# A nanobody against Streptomyces alkylmercury lyase

The target is alkylmercury lyase from Streptomyces.

Target sequence: MNQPETTTRITVLTVPGCPNAPLVRVRIATALAGRTVPVDRVEVPDEEEAVRRGMNGSPAVLVNGTDPFAEPGVRPSLSCRLYRHADGTTDGAPTVADLRRALAASGPAGTPGEG

Starting nanobody, numbered sequentially along the chain: QVQLQESGGGLVQPGSSLRLSCAASGFTFSKYLMHWVRQAPGKGPEWVSIISPKGDESNYATSVKGRFSISRDNPSKTLYLQMNSLRPEDSAVYYCAREPEGFGTFTFYAYDLDYRGQGTQVTVSS

In silico complex, binder last:
């Protein structure tokens, strides 16, 4: 069993009843296929918690406490979040490819192999 | 109590198709993301596929994409995996698994799924 010096950690932040929670969870599961990564699921019911947690709209995905998809100047909010993809489409979650890229960029030295 | 029962496996030749079923009971099936995971002898579990509660979002491991199709029928509380163009490397015990709902920490997201069945054996031999 391997134990890396540091572990990557994902946090999924959603408002109560977020309609895109299933979408982001499908894509996270796909991006994590074959990896053991802790995933925190956190409900964010108000603006104070959104600020504390760094939720820039719902759903948000943090990798090691940082939102890798945040645009400059974005502020924490409870609003529905849209993600613009490289192919010009938009929906309520990062793509699998973008999640994999964010995970690789935030990994410790000796980034785990691609699966 | 939560129960999952896999069926539909068998011994087939390469290129064949099989459809696996997973009968669920003891919980509100339509509220849960569901997964297929497989495990070959001497290997760790390999995630295969996921489907959203309404069945409108799904995805697959790269090794099976284009050949396998996950679906669900919420009224009958049944999850399916249609497996086409089977290859010897698809040989494994296949398990359906429920993704836990709620909030909190999941230490091994891909491996911390809720398995309740004995699995169904798929053997593809030339």
């Amino acid at each position: 069993m391997n134990q890396p010096e540091t572990t990557t950690r994902i946090t999924v932040l959603t408002v109560p009843g977020c309609p895109n929670a299933p979408l982001v969870r499908v894509r996270i599961a796909t991006a994590l296929a074959g990896r053991t990564v802790p995933v925190d699921r956190v409900e964010v019911p108000d603006e104070e918690e959104a600020v504390r947690r760094g939720m820039n709209g719902s759903p948000a995905v943090l990798v090691n406490g940082t939102d890798p998809f945040a645009e400059p100047g974005v502020r924490p909010s409870l609003s529905c979040r849209l993600y613009r993809h490289a192919d010009g489409t938009t929906d309520g979650a990062p793509t699998v490819a973008d999640l994999r890229r964010a995970l690789a960029a935030s990994g410790p030295a000796g980034t785990p192999g691609e699966g | 109590q939560v129960q999952l029962q896999e069926s539909g496996g068998g011994l087939v030749q390469p290129g064949s198709s099989l459809r696996l079923s997973c009968a669920a009971s003891g919980f509100t099936f339509s509220k849960y993301l569901m997964h297929w995971v497989r495990q070959a002898p001497g290997k760790g579990p390999e995630w295969v596929s996921i489907i959203s509660p309404k069945g409108d979002e799904s995805n697959y491991a790269t090794s099976v994409k284009g050949r396998f199709s996950i679906s669900r029928d919420n009224p009958s509380k049944t999850l399916y995996l249609q497996m086409n163009s089977l290859r010897p490397e698809d040989s494994a015990v296949y398990y359906c698994a429920r993704e836990p709902e709620g909030f909190g920490t999941f230490t091994f997201y891909a491996y911390d799924l809720d398995y309740r069945g004995q699995g169904t054996q798929v053997t593809v031999s030339s």

All structures and outcomes described here are computed predictions, not experimental measurements.

## E101Y and Y109Q

Together, the CDR3 substitutions E101Y and Y109Q are predicted to weaken binding relative to the starting nanobody, which is the first template. E101 only grazes target R41, and Y101 finds no lasting partner. Y109 rests against target A29, whereas Q109 merely brushes R35 and T36. Either the lost charge or the lost packing could be responsible.

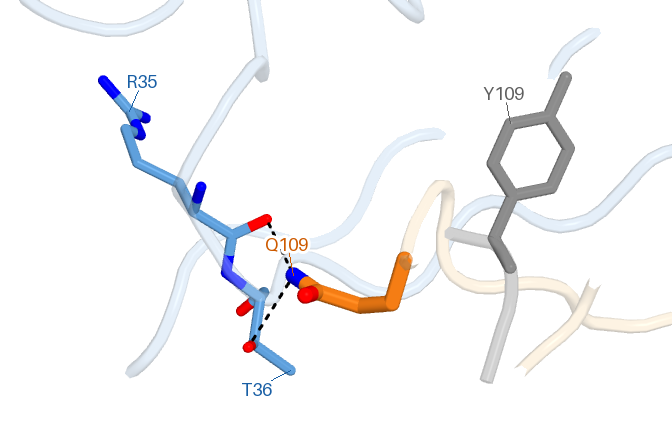
Y109Q near target R35 and T36, with the old side chain gray, the new one orange and target residues blue. These views use one predicted model apiece and draw its polar contacts as dashes; the text goes by what most predictions agree on, which may be fewer bonds.

## S52I

S52I in CDR2 probably ranks lower. Serine hardly reaches target V26, while isoleucine lies against P22 and V26, and binder N59 gains a hydrogen bond to target T30. These added contacts do not explain the apparent decline.

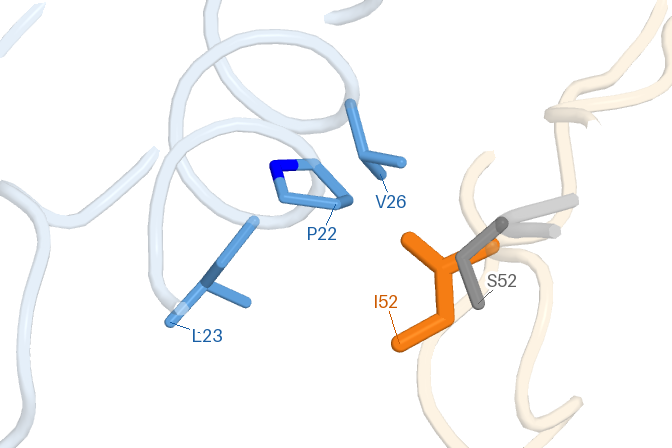
S52I beside target P22, L23 and V26.

## G104P

With G104P, computed binding goes down sharply. In the template, this CDR3 glycine forms a backbone-to-backbone hydrogen bond with target R41; the variant cannot be placed reliably. Proline lacks an amide hydrogen and restricts the backbone, either of which could upset this pairing.

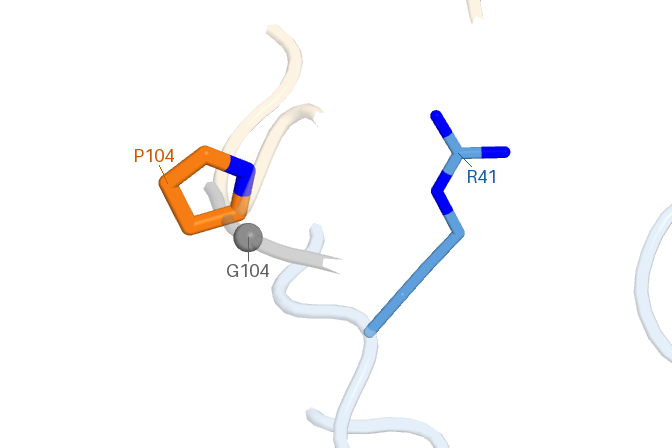
G104P next to target R41.

## N59R

With N59R in CDR2, predicted binding is much weaker. Asparagine sits against target T30. Arginine keeps that contact and reaches V26, but brings its positive charge close to target R27, so repulsion plausibly outweighs the extra packing.

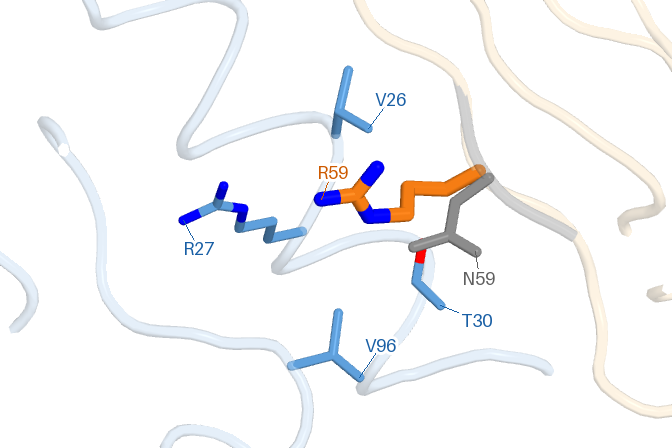
N59R among target V26, R27, T30 and V96.

## N59L and G104W

The design combining N59L and G104W ranks far lower. The original residues meet target T30 and the R41 backbone, respectively, and no dependable pose shows what their replacements do. Tryptophan may be too bulky for the glycine site, but the two effects cannot be separated.

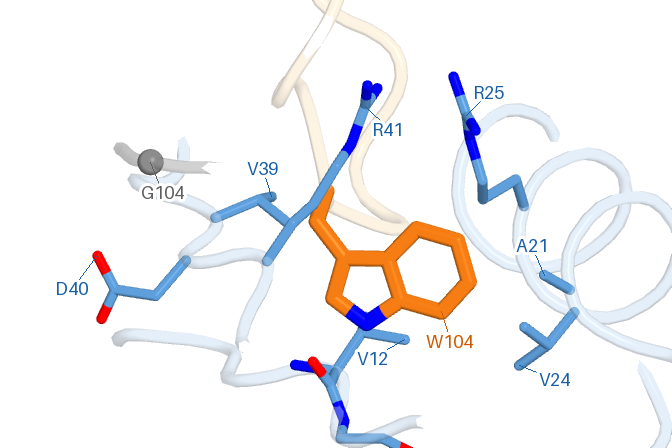
G104W overlaid on the template pose, near target residues including R25, V39, D40 and R41.

## L33W

L33W in CDR1 is predicted to weaken binding greatly. Leucine fits against R25 and V26 on a target helix, whereas the tryptophan design has no well-defined pose. The double ring may exceed the available space.

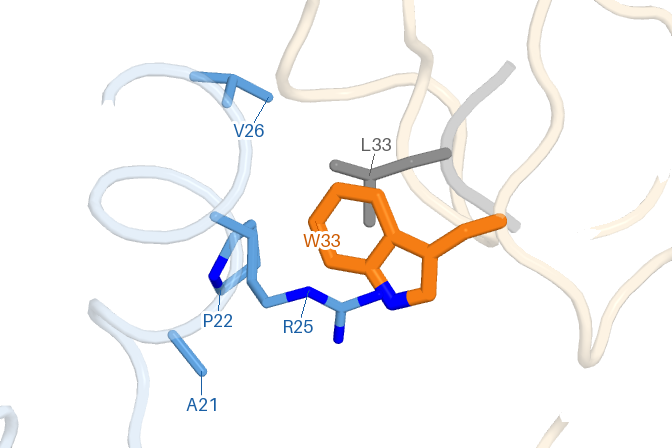
L33W facing target A21, P22, R25 and V26.

## S52R

With S52R, the modelled interface deteriorates severely. A light serine contact with target V26 gives way to an uncertain binding mode. Considered alongside S52I, this suggests limited room at the position.

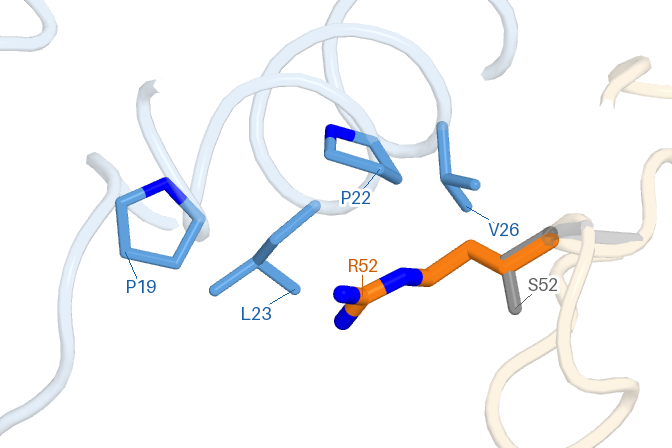
S52R overlaid on the template pose, with target P19, P22, L23 and V26.

## E99D

E99D in CDR3 leaves computed binding essentially unchanged, and the template keeps glutamate. Both acids form salt bridges with target R25 and R41, so charge appears to matter more than side-chain length.

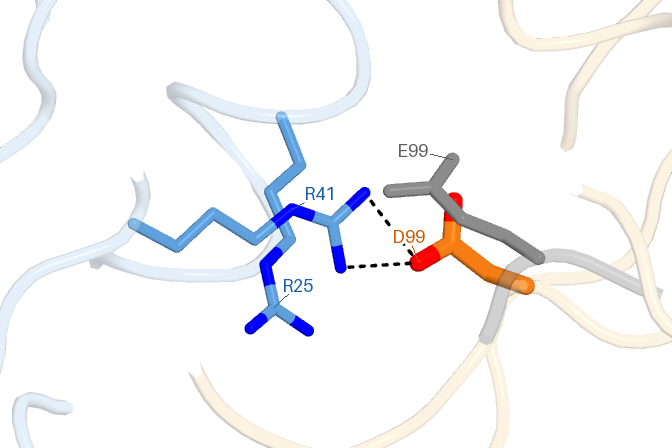
E99D with target R25 and R41.

## F106K and Y109G

Pairing F106K with Y109G makes predicted binding much weaker. Like phenylalanine, K106 in CDR3 bonds to the backbone of target V39 and lies against R41, although it places a positive charge near that arginine. G109 gives up the contact with target A29, which framework W47 picks up. Binder L33 and F108 also lose their packing against target R25 and T36, respectively. Neither substitution can be blamed alone.

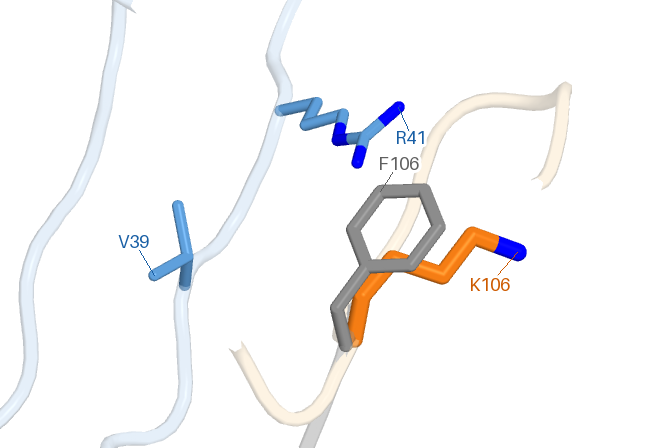
F106K beside target V39 and R41.

## F106K and T107I

F106K with T107I also ranks far lower. In the template, F106 engages target V39 and R41, while T107 skims V37 and P38; the variant gives no trustworthy arrangement. Lysine is the common suspect in these two designs, though it is not tested alone.

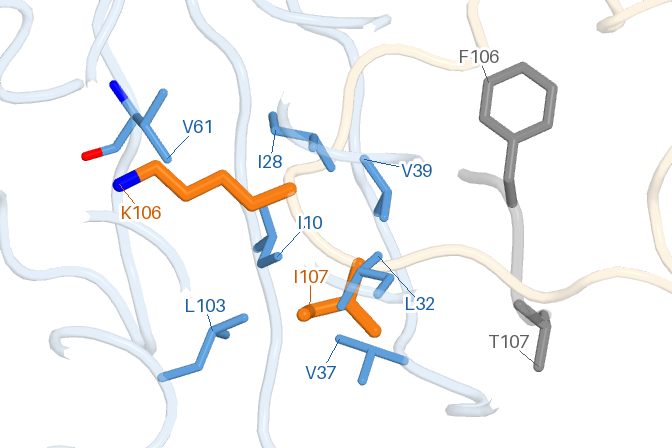
F106K and T107I overlaid on the template pose, with target residues including I28, L32, V37 and V39.

## S52F

S52F is predicted to weaken binding severely. Serine sits just within reach of target V26, but with phenylalanine the nanobody has no convincing placement. Branched, charged and aromatic replacements all appear unfavorable here, which points to size as the shared problem.

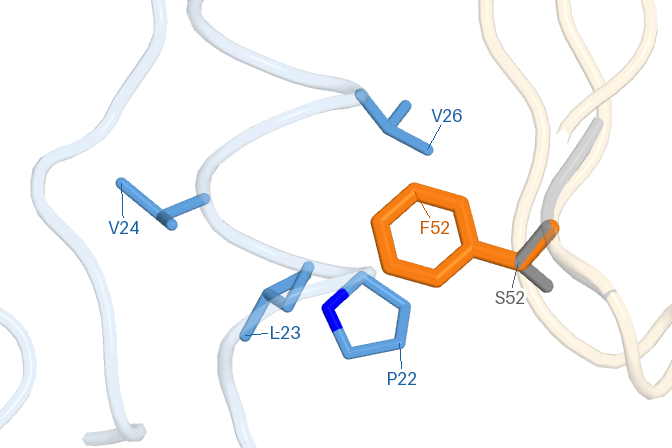
S52F overlaid on the template pose, with target P22, L23, V24 and V26.

## F108L

F108L in CDR3 is predicted to strengthen binding, and this design becomes the template. Phenylalanine lies on target loop residue T36, whereas leucine contacts A29 on the helix and V39 on the strand. Binder T107 takes over T36, and Y109 gains a hydrogen bond to the target A29 backbone. The smaller, branched side chain may fit better between helix and strand.

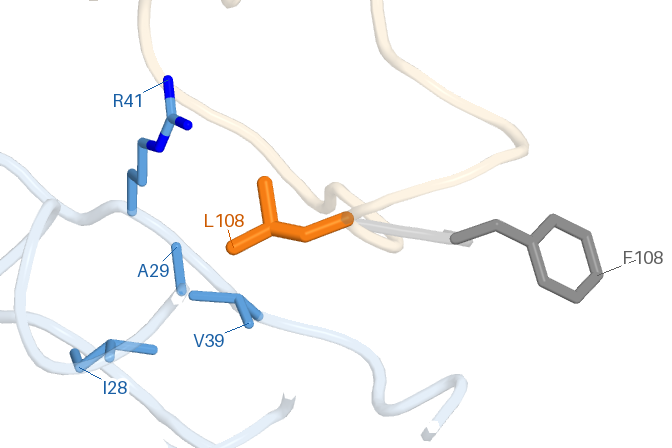
F108L with target I28, A29, V39 and R41.

## G104Y

On the F108L template, G104Y sends computed binding steeply down. Glycine pairs with the target R41 backbone, but the tyrosine design has no reliable pose. Every design replacing this glycine fares badly, suggesting that the loop needs its small size or backbone freedom.

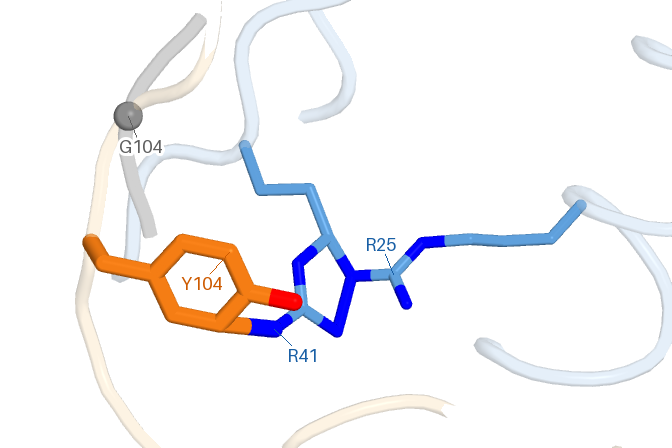
G104Y near target R25 and R41.

## E57L

With E57L in CDR2, the modelled interface improves, and the substitution joins F108L in the template. Glutamate lies against target L23 and V26, whereas leucine rests on P22 and L23. This patch of helix is nonpolar, so it plausibly suits a hydrocarbon side chain better than a carboxylate. Elsewhere, binder G102 gains a backbone hydrogen bond to target R41. Binder L33 and P53 lose their packing against target P22, and L108 no longer lies on target A29.

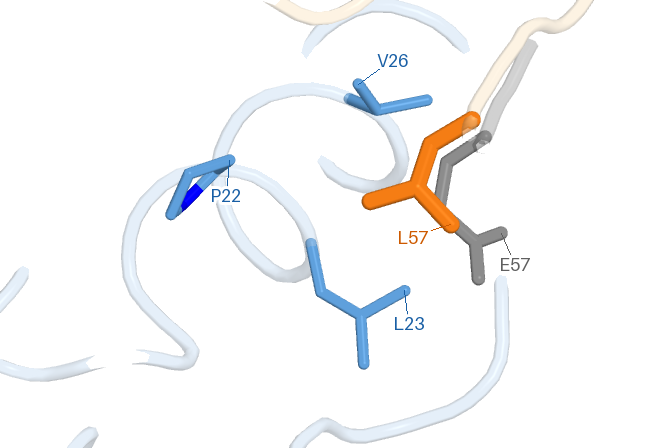
E57L beside target P22, L23 and V26.

## P53I

P53I in CDR2 ranks far lower than the new template. Proline makes only a glancing contact with target P22; isoleucine makes no lasting contact, and binder L57 also loses its hold on P22. The ring of proline may matter mainly by shaping the loop that presents L57.

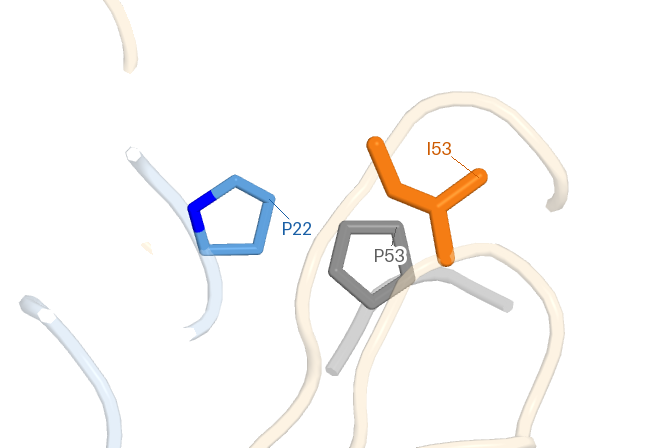
P53I near target P22.

## F103H

After F103H in CDR3, predicted binding is weaker. Phenylalanine spans R41, V42 and E43 on the target strand, while histidine retains only E43. The smaller, more polar ring probably covers this surface less effectively.

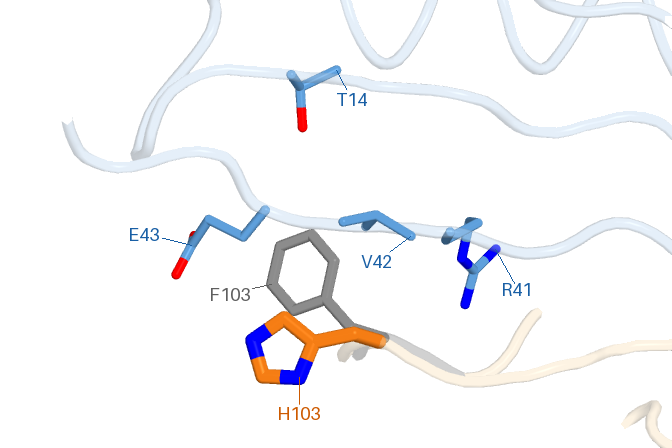
F103H with target T14, R41, V42 and E43.

## L33F and Y109G

When L33F and Y109G are combined, computed binding goes up, and both enter the template. L33 meets only target R25 at this stage, whereas F33 covers P22, R25 and V26. Y109 lies against target G34, while glycine just skirts G34, R35 and T36. Binder W47 now reaches target G34, and binder A110 forms a backbone-to-backbone hydrogen bond with it. Against these gains, binder P100 and G102 lose backbone hydrogen bonds to target R25 and R41, respectively.

A single aromatic ring may fill space that cannot hold tryptophan, and removing the tyrosine may let CDR3 approach the target loop. Neither contribution is isolated, however, and Y109G also appears with F106K in a design that ranks far lower.

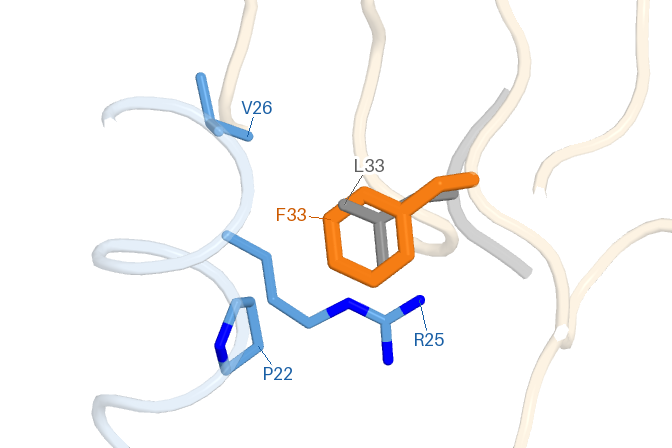
L33F facing target P22, R25 and V26.

## The design with L33F, E57L, F108L and Y109G

The best design carries these four substitutions. It ranks far higher than the starting nanobody, and its interface is predicted with confidence.

Final sequence: QVQLQESGGGLVQPGSSLRLSCAASGFTFSKYFMHWVRQAPGKGPEWVSIISPKGDLSNYATSVKGRFSISRDNPSKTLYLQMNSLRPEDSAVYYCAREPEGFGTFTLGAYDLDYRGQGTQVTVSS

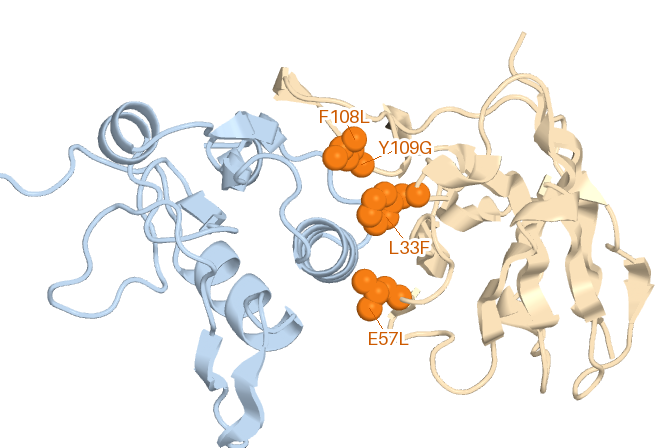
The whole final complex, with the target pale blue, the binder pale orange and the side chains that differ from the start as orange spheres.

## What the target wants from a binder

The predictions favor a CDR3 that runs along the target strand, with G104 and F106 hydrogen-bonded to the backbones of target R41 and V39, and T105 to target D40. They support glycine at binder position 104, phenylalanine at 103 and probably 106, and leucine at 108 against target V39. Either acid at 99 can bridge target R25 and R41.

On the target helix, the predictions favor moderately sized nonpolar side chains: binder F33 and L57 cover the patch around target P22, L23 and V26. Nearby, a small serine at binder position 52 and proline at 53 are best retained. Glycine at 109 is supported only in company with F33.

The models argue against replacing G104, enlarging position 52 or putting tryptophan at 33. They also discourage positive charge beside the target's arginines, most clearly at binder position 59 near target R27, and possibly at 106 near target R41.